Target, a bacterial MmcQ-like protein: MTKRQLINYCLEHYDCILDYPFDEVTAVMKLTANQKMFALIAERNESVYINLKCNPDEALILRDQFGCITEGYHMNKKHWNTVIQDGDVPFELVQTMMDNSYDLVKPKMKK

Starting nanobody: EVQLVESGGGLVQAGGSLRLSCVASGITLSNRVMAWYRQPPGNERDWVATIIGDRTYYADSVKGRFTVSRDNAKNTLYLQMNSLEPEDTATYYCWDLKNRIWGQGTLVTVSS

Predicted complex (target, then binder):
């Protein structure tokens, strides 16, 4: 998927806003409820990538099975993955990772 | 050769329960990223659930009613379906995300 497609997907499926807090090209998807980032969408070496929050044990499993999933670029490497949009990653997996990142970042009720 | 074989489908009344099985050969399911999809009659395949390690993720339509698990000793993925509704009627498929491989499917029919 392209950068625009990923941004539009996030805006359509999550209660979030688009921001550019670092520069004019690095898109950050923030939850409306708490203004916290759940996705960062950018380009590196002519490839689109998306950074997503993940449980550390799950992150290791994903990185082991998919070559396009790596430690979070410029992010906490324990809790964030980089997913490179090079055509090898199933979109269904990217959708799951976005849902999970959103859930991990959104405010939790105690219980 | 990688093969996935679903079973456990059948006819059930609304409110009932079924457990589907997906037996894998040619791959080891331990820690593998796997999913369940369903295809309602005359419609496209819809995502149901995904398992990554010990964590499971569900479509909103099935949360609280469906549970994914796996038995590594039997190399089998399960989908426990409770509180079944007529809209759950579909052919259910397990899906190996890495190899993009489907099973042949198992039909679930939920009558009112």
């Amino acid at each position: 998927m392209t950068k625009r497609q990923l941004i539009n997907y996030c805006l359509e499926h999550y209660d979030c806003i688009l921001d550019y807090p670092f520069d004019e090209v690095t898109a950050v998807m923030k939850l409306t409820a708490n203004q916290k980032m759940f996705a960062l969408i950018a380009e590196r070496n002519e490839s689109v990538y998306i950074n997503l929050k993940c449980n550390p044990d799950e992150a290791l499993i994903l990185r082991d099975q998919f070559g396009c999933i790596t430690e979070g670029y410029h992010m906490n490497k324990k809790h964030w993955n980089t997913v490179i949009q090079d055509g090898d990653v199933p979109f269904e997996l990217v959708q799951t990772m976005m849902d999970n990142s959103y859930d991990l970042v959104k405010p939790k009720m105690k219980k | 050769e990688v093969q996935l074989v679903e079973s456990g489908g059948g006819l059930v009344q609304a409110g009932g329960s079924l457990r589907l099985s997906c037996v894998a050969s040619g791959i080891t399911l331990s820690n593998r990223v796997m999913a369940w999809y369903r295809q309602p009659p005359g419609n496209e395949r819809d995502w149901v659930a995904t398992i990554i390690g010990d964590r499971t993720y569900y479509a909103d339509s099935v949360k609280g009613r469906f549970t994914v698990s796996r038995d590594n000793a039997k190399n089998t993925l399960y989908l426990q379906m409770n509180s079944l509704e007529p809209e759950d009627t579909a052919t259910y498929y397990c899906w190996d995300l890495k190899n993009r491989i489907w099973g042949q499917g198992t039909l679930v029919t939920v009558s009112s």

The site comprised helical target residues between Glu58 and Gln65 and between Glu92 and Asp103, plus loop residues Phe66, Asp88 and Pro90. The nanobody met it mainly through its binding loops, CDR1, CDR2 and CDR3. Numbering here is sequential along each chain and follows no antibody scheme.

All structures and outcomes came from computer prediction, and nothing was measured in an assay. Each trial was compared with the parent sequence, the best design up to that point.

## Trial 1: position 53

The first mutation put phenylalanine in place of Gly53, a CDR2 residue that only grazed target Ile61. Computed binding went up, and the variant became the parent sequence. The ring lay against target Glu58, Ile61 and Leu62, probably covering a largely nonpolar patch that glycine had left open.

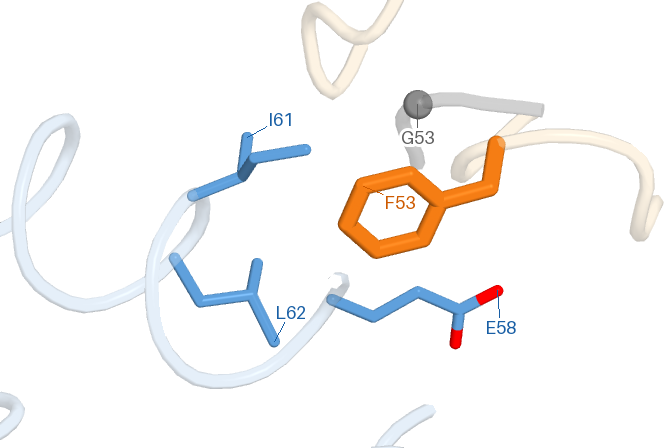
Phenylalanine (orange) is shown in place of Gly53 (gray), beside target Glu58, Ile61 and Leu62 (blue). Each close-up shows one of several predicted models, with close polar atoms joined by dashes; the text goes by what most predictions agree on, which may be fewer bonds.

## Trial 2: positions 50, 57 and 97

Histidine went in place of Thr50, asparagine in place of Tyr57 and phenylalanine in place of Leu97. In CDR2, Thr50 had touched target Thr96, and Tyr57 target Thr96 and Asp99. In CDR3, Leu97 had rested on target Phe66, Pro90 and Leu93.

The calculation strongly favored the set, and all three were carried forward. His50 met target Glu92 and Leu93 and hydrogen-bonded to Thr96, Phe97 kept leucine's partners, and Asn57 made little contact. The two rings may have filled the interface better, though this trial could not divide the credit.

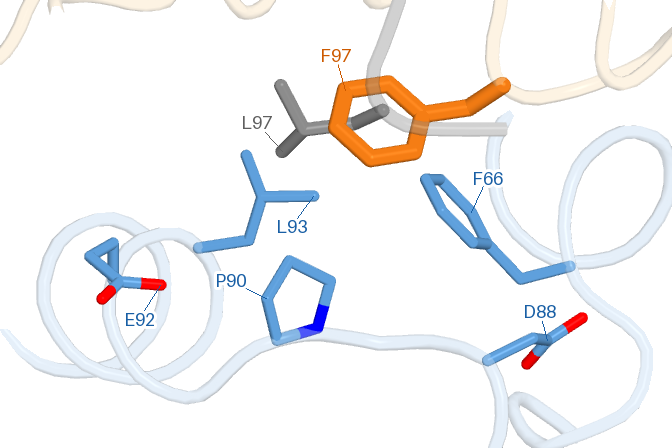
Phenylalanine replaces Leu97 near target Phe66, Pro90 and Leu93.

## Trial 3: positions 32, 50 and 97

This trial put lysine in place of Arg32, threonine in place of His50 and leucine in place of Phe97. Arg32, in CDR1, had brushed target Gln65, while the rings shared target Leu93. Computed binding fell sharply, and no reliable pose emerged. Losing the rings seemed a likelier cause than the conservative change at 32.

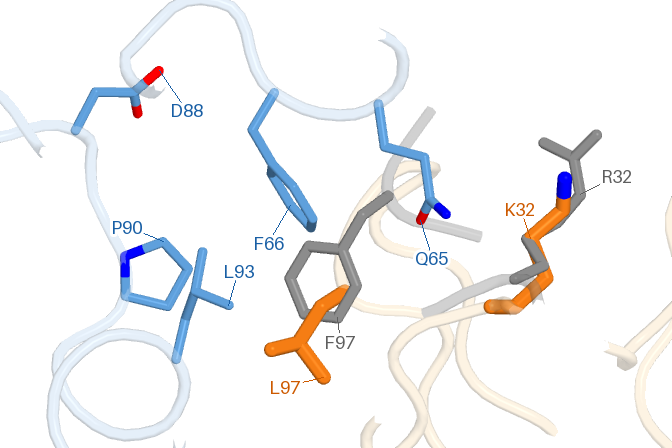
Leucine replaces Phe97 and lysine replaces Arg32, with target Gln65, Phe66 and Leu93 drawn.

## Trial 4: position 29

Isoleucine went in place of Leu29, a CDR1 residue with no lasting target contact. Predicted binding stayed level, and the parent sequence was kept. Isoleucine did not engage the target either, which probably explained the indifference.

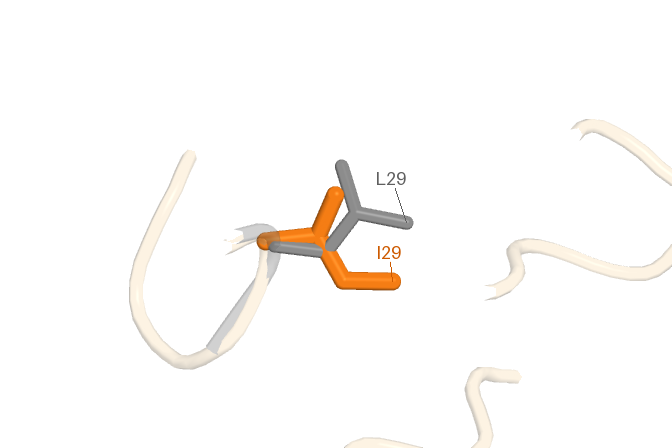
Isoleucine replaces Leu29, with no target residue near enough to draw.

## Trial 5: positions 52, 97 and 98

The mutations were leucine in place of Ile52, glutamine in place of Phe97 and valine in place of Lys98. Ile52 had touched target Leu62, Thr96 and Met97, and Phe97 target Phe66, Pro90 and Leu93. Lys98 had lain along target Gln65 and formed a salt bridge with Asp64.

The calculation disfavored the variant. Gln97 lost target Leu93, Val98 lost the salt bridge, and Leu52 settled on target Leu93 and Thr96. A polar amide on a hydrophobic patch and the missing charge were both plausible costs.

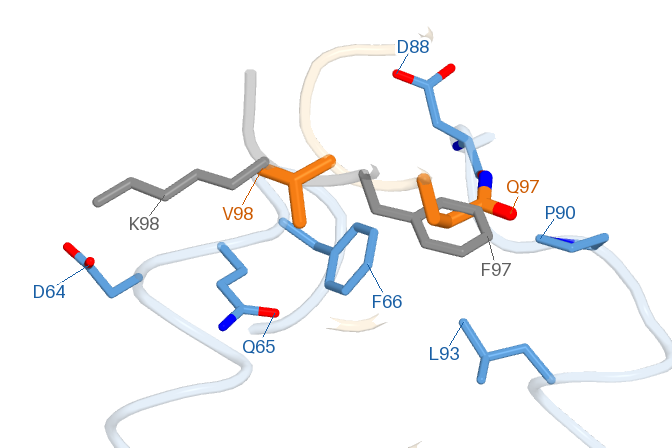
Glutamine replaces Phe97 and valine replaces Lys98, near target Asp64, Gln65 and Phe66.

## Trial 6: position 52

Leucine in place of Ile52 was next tried alone, at the contact with target Leu62, Thr96 and Met97. Computed binding hardly moved, so isoleucine stayed. Leu52 gave up target Leu62 but held the others. Either isomer apparently fitted, which pointed to the CDR3 mutations as the trouble in trial 5.

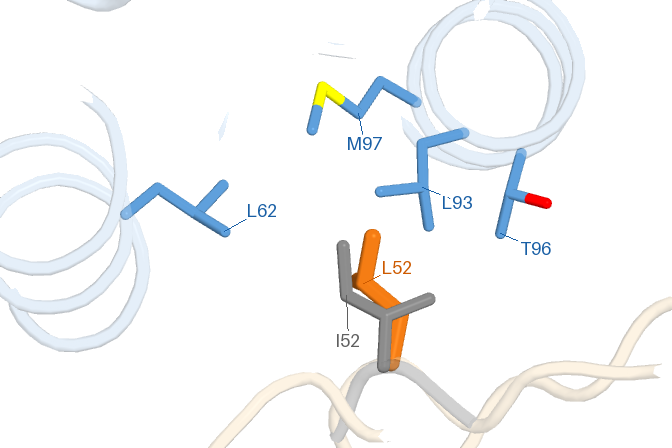
Leucine replaces Ile52 among target Leu62, Leu93, Thr96 and Met97.

## Trial 7: positions 50, 53 and 97

Threonine went in place of His50, glycine in place of Phe53 and tyrosine in place of Phe97. The old rings had sat by target Thr96, Ile61 and Phe66, respectively. This combination was heavily disfavored by the calculation. The nanobody shifted, and Thr50 and Gly53 scarcely reached the target. Tyr97 kept phenylalanine's partners, so the shrunken CDR2 side chains were the likelier cause.

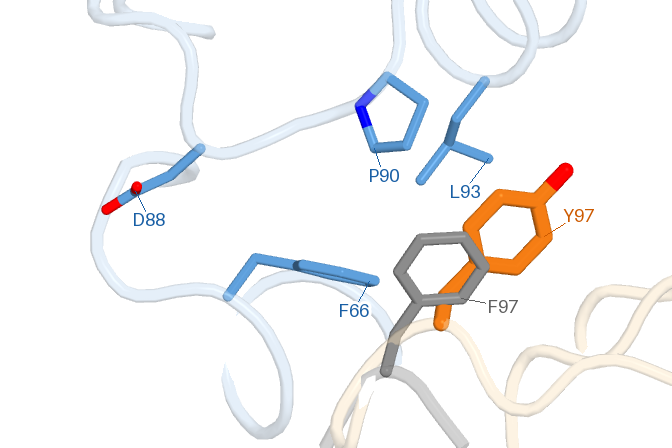
Tyrosine replaces Phe97 beside target Phe66, Pro90 and Leu93.

## Trial 8: position 53

Tyrosine in place of Phe53 added a hydroxyl to the ring lying on target Glu58, Ile61 and Leu62. Computed binding went down. The ring left target Ile61 and reached Cys54, Met97 and Asn100. Its wider reach may not have repaid the cost of partly burying a polar group.

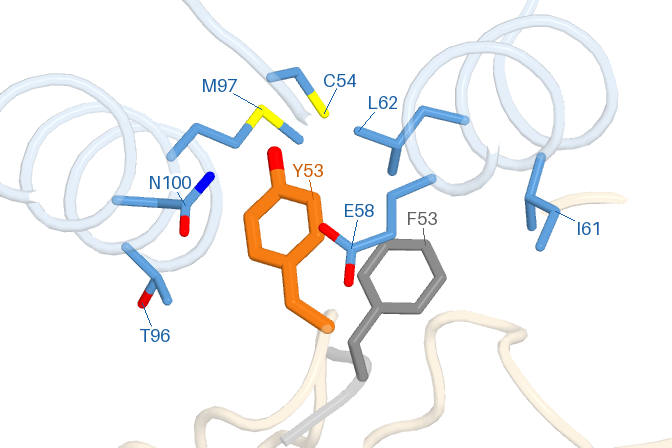
Tyrosine replaces Phe53 amid target Cys54, Glu58, Ile61, Leu62, Met97 and Asn100.

## Trial 9: positions 53, 55, 57 and 97

This variant had tryptophan in place of Phe53, tyrosine in place of Arg55, and glutamine in place of both Asn57 and Phe97. Arg55 had touched target Thr96, hydrogen-bonded to Asn100 and paired with Asp103. The phenylalanines had covered their nonpolar patches, while Asn57 was peripheral.

Predicted binding dropped steeply, and the nanobody could not be placed with confidence. Added bulk, lost charge or lost hydrophobic contact could each have contributed.

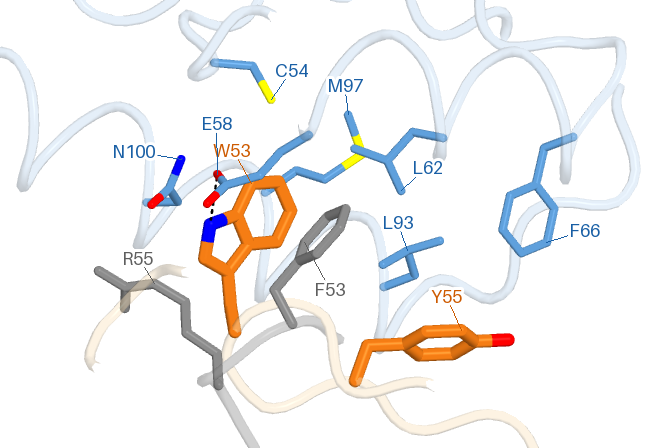
Tryptophan replaces Phe53 and tyrosine replaces Arg55, with target Glu58, Leu62 and Asn100 drawn.

## Trial 10: positions 32, 53 and 57

Aspartate went in place of Arg32, threonine in place of Phe53 and proline in place of Asn57. Only Phe53 had been firmly engaged, on target Glu58, Ile61 and Leu62. The calculation strongly disfavored the result. Pro57 touched target Thr96, but His50 lost its hydrogen bond there, and Thr53 fell short of target Leu62. A small residue at 53 or a proline-stiffened backbone may have unsettled CDR2.

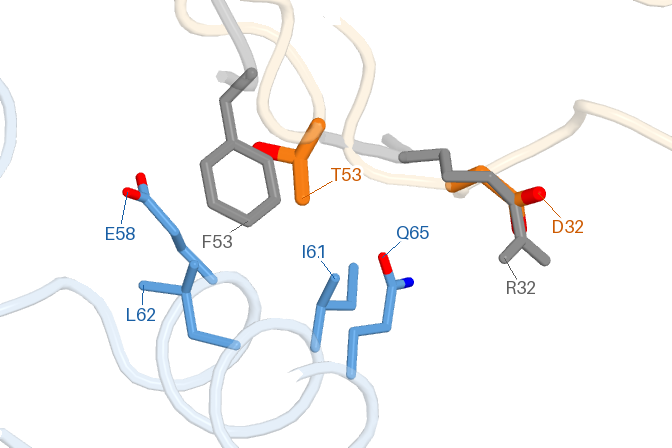
Threonine replaces Phe53 and aspartate replaces Arg32, near target Glu58, Ile61, Leu62 and Gln65.

## Trial 11: position 100

Lysine was tried in place of Arg100, a CDR3 residue that just reached target Asp88. The calculation showed no real preference, and arginine remained. Lys100 formed a salt bridge with that aspartate, but such pairs often gain little where water competes for the charges.

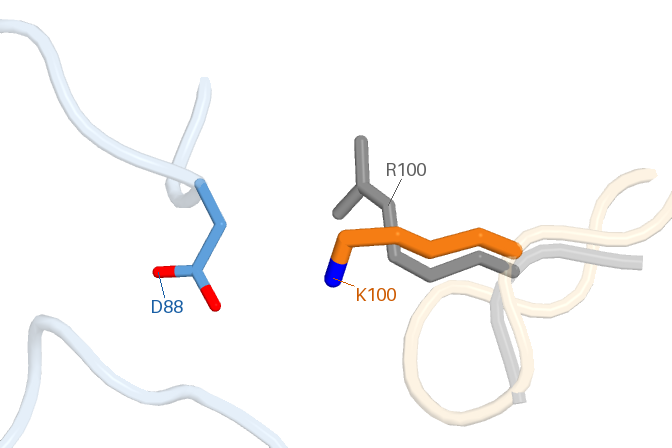
Lysine replaces Arg100 next to target Asp88.

## Trial 12: position 97

Proline went in place of Phe97, which had spanned target Phe66, Pro90 and Leu93. Computed binding went far down. Pro97 reached only target Phe66, and binder Ile52 slipped off target Leu62 and Met97. Proline was probably too short for the patch and may also have distorted CDR3.

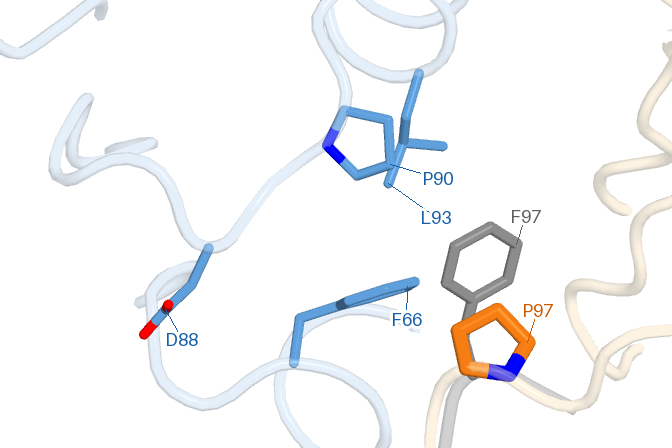
Proline replaces Phe97 opposite target Phe66, Pro90 and Leu93.

## Trial 13: positions 30, 32, 52 and 54

This trial put arginine in place of Ser30, aspartate in place of Arg32, leucine in place of Ile52 and glutamate in place of Asp54. Ser30 and Asp54 had no persistent contacts, Arg32 had skimmed target Gln65, and Ile52 had touched target Leu62, Thr96 and Met97.

The calculation favored the variant, which became the parent sequence. Leu52 held target Thr96 and Met97, while the other new residues made little or no contact. Elsewhere, binder Arg100 gained a hydrogen bond to the backbone of target Gln65 and a salt bridge with Asp88. The mutated residues' own contacts did not explain the gain, and Leu52 alone had been neutral, so the effect may have been indirect.

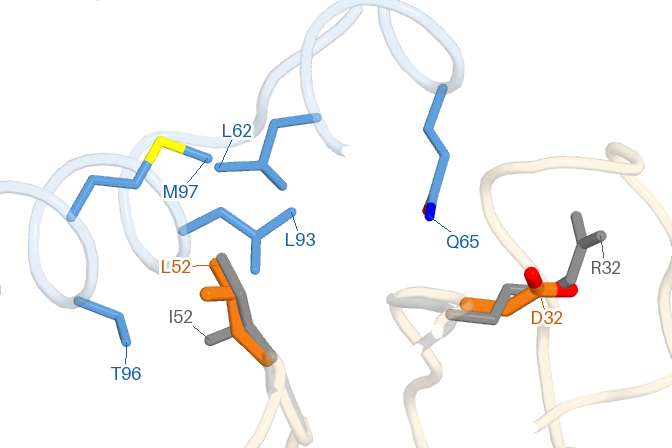
Leucine replaces Ile52 and aspartate replaces Arg32, near target Gln65, Thr96 and Met97.

## Trial 14: position 31

Threonine went in place of Asn31, which had touched target Ile61 and made a backbone hydrogen bond to Gln65. Predicted binding was essentially unchanged, and asparagine was retained. Thr31 made the same contacts, which presumably depended little on the side chain's identity.

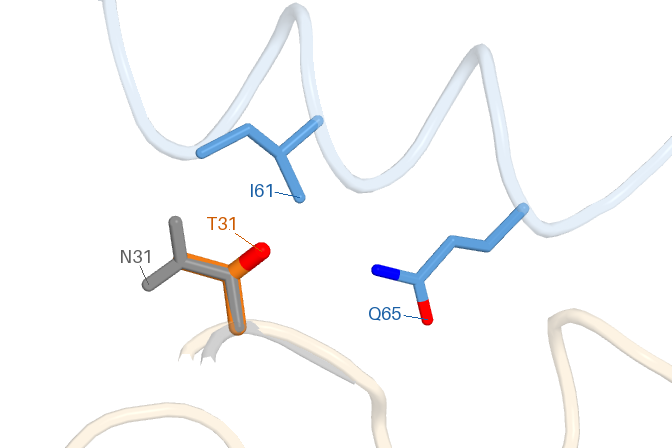
Threonine replaces Asn31 beside target Ile61 and Gln65.

## Trial 15: positions 32, 50 and 55

The mutations were glutamine in place of Asp32, lysine in place of His50 and tyrosine in place of Arg55. Asp32 had grazed target Gln65, His50 had bonded to target Thr96, and Arg55 to target Asn100 and Asp103. Computed binding fell a long way, leaving no trustworthy pose. Disruption of CDR2's polar contacts was a reasonable guess, though no single mutation could be blamed.

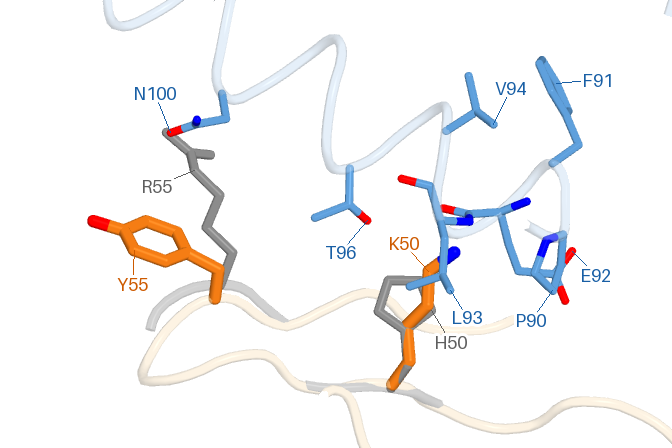
Tyrosine replaces Arg55 and lysine replaces His50, laid onto the parent's pose near target Glu92, Leu93, Thr96 and Asn100.

## Trial 16: position 55

Proline was tried in place of Arg55, the partner of target Thr96, Asn100 and Asp103. It was strongly disfavored by the calculation, which found no convincing arrangement of the complex. Proline could supply neither arginine's hydrogen bond nor its charge, and it may also have bent the loop.

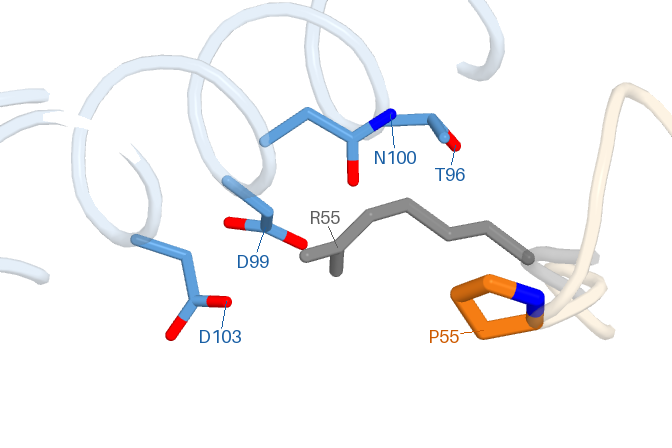
Proline replaces Arg55, with target Thr96, Asp99, Asn100 and Asp103 drawn.

## Trial 17: position 50

Threonine in place of His50 restored the starting residue where the ring had met target Glu92, Leu93 and Thr96. Predicted binding declined sharply. Thr50 made only glancing contact, without the hydrogen bond. Binder Phe97 also lost target Leu93, and Lys98 its bridge to target Asp64. This isolated histidine's importance, which probably came from combining bulk with hydrogen bonding.

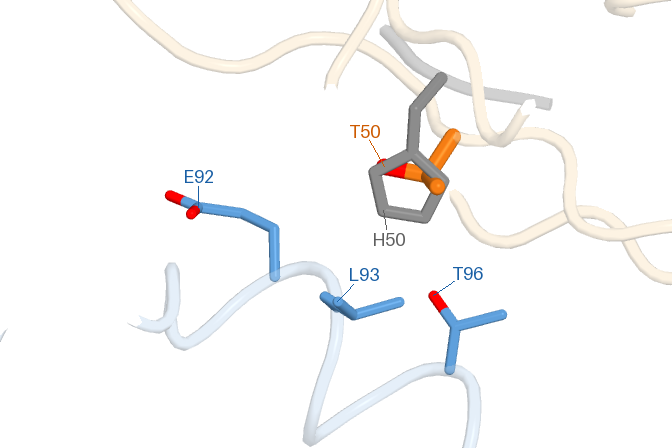
Threonine replaces His50 facing target Glu92, Leu93 and Thr96.

## Trial 18: positions 52, 53, 97 and 100

Isoleucine went in place of both Leu52 and Phe97, leucine in place of Phe53, and tyrosine in place of Arg100. Leu52 had touched target Thr96 and Met97, the rings had covered the patches around target Ile61 and Phe66, and Arg100 had bonded to target Gln65 and Asp88.

The calculation disfavored this set by a wide margin and gave no dependable pose. Aliphatic side chains may have been poor substitutes for flat rings, but the loss of arginine clouded that reading.

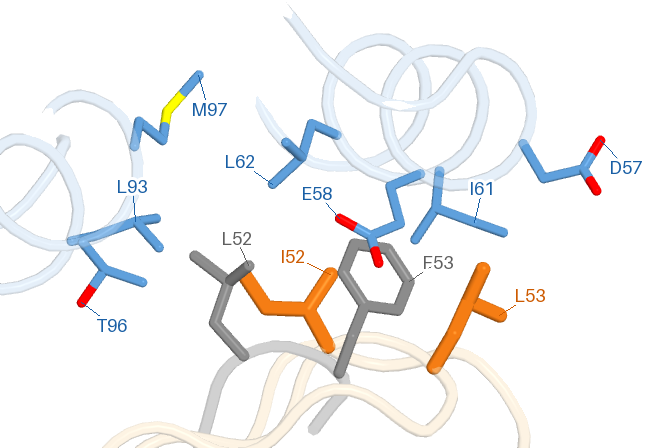
Isoleucine replaces Leu52 and leucine replaces Phe53, with target Ile61, Leu62, Thr96 and Met97 drawn.

## Trial 19: position 53

Arginine went in place of Phe53, which had lain on target Glu58, Ile61 and Leu62. Computed binding went down steeply. Arg53 touched only target Glu58, and binder Arg55 switched its salt bridge from target Asp103 to that glutamate. Despite the nearby acid, this position appeared to need hydrophobic cover more than charge.

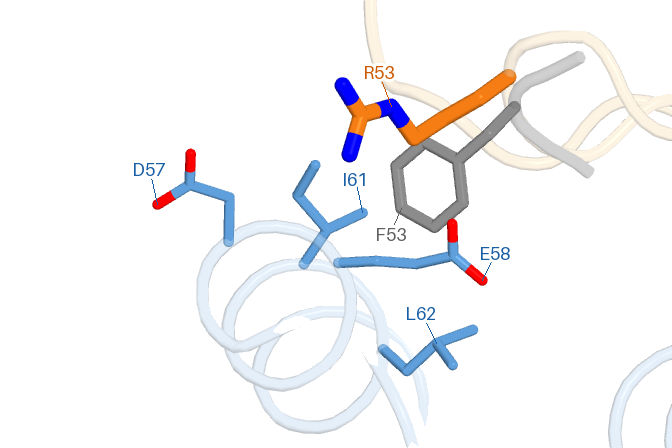
Arginine replaces Phe53 near target Asp57, Glu58, Ile61 and Leu62.

## The resulting design

The best design came from trial 13, and its predicted binding was far above that of the start. It carried Phe53 from trial 1; His50, Asn57 and Phe97 from trial 2; and Arg30, Asp32, Leu52 and Glu54 from trial 13.

Final nanobody: EVQLVESGGGLVQAGGSLRLSCVASGITLRNDVMAWYRQPPGNERDWVAHILFERTNYADSVKGRFTVSRDNAKNTLYLQMNSLEPEDTATYYCWDFKNRIWGQGTLVTVSS

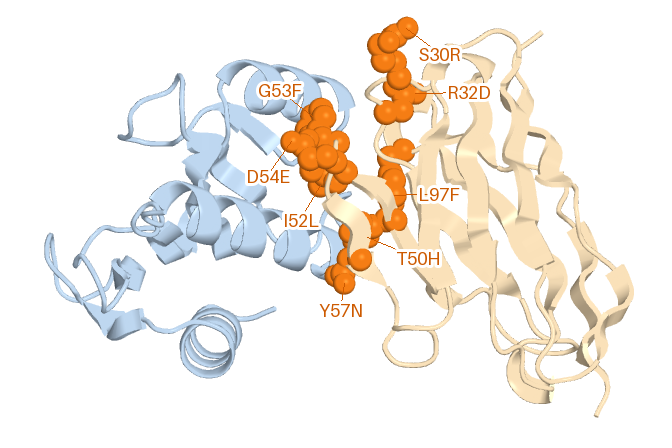
The final complex is shown with the target pale blue, the nanobody pale orange and side chains differing from the start as orange spheres.

The predictions favored a binder built around three rings. Phe53 covered target Ile61 and Leu62, Phe97 covered target Phe66, Pro90 and Leu93, and His50 combined packing with a hydrogen bond to target Thr96. Leucine or isoleucine served at binder position 52. Around this core, the positive side chains of Arg55, Lys98 and Arg100 paired with target Asp103, Asp64 and Asp88, respectively. Conservative mutations at binder positions 29, 31 and 100 made little difference.

The clearest things to avoid, each disfavored by the calculation on its own, were threonine at 50, tyrosine or arginine at 53, and proline at 55 or 97. Overall, computed binding was best with nonpolar rings on the target's hydrophobic patches and positive charges at its acidic rim.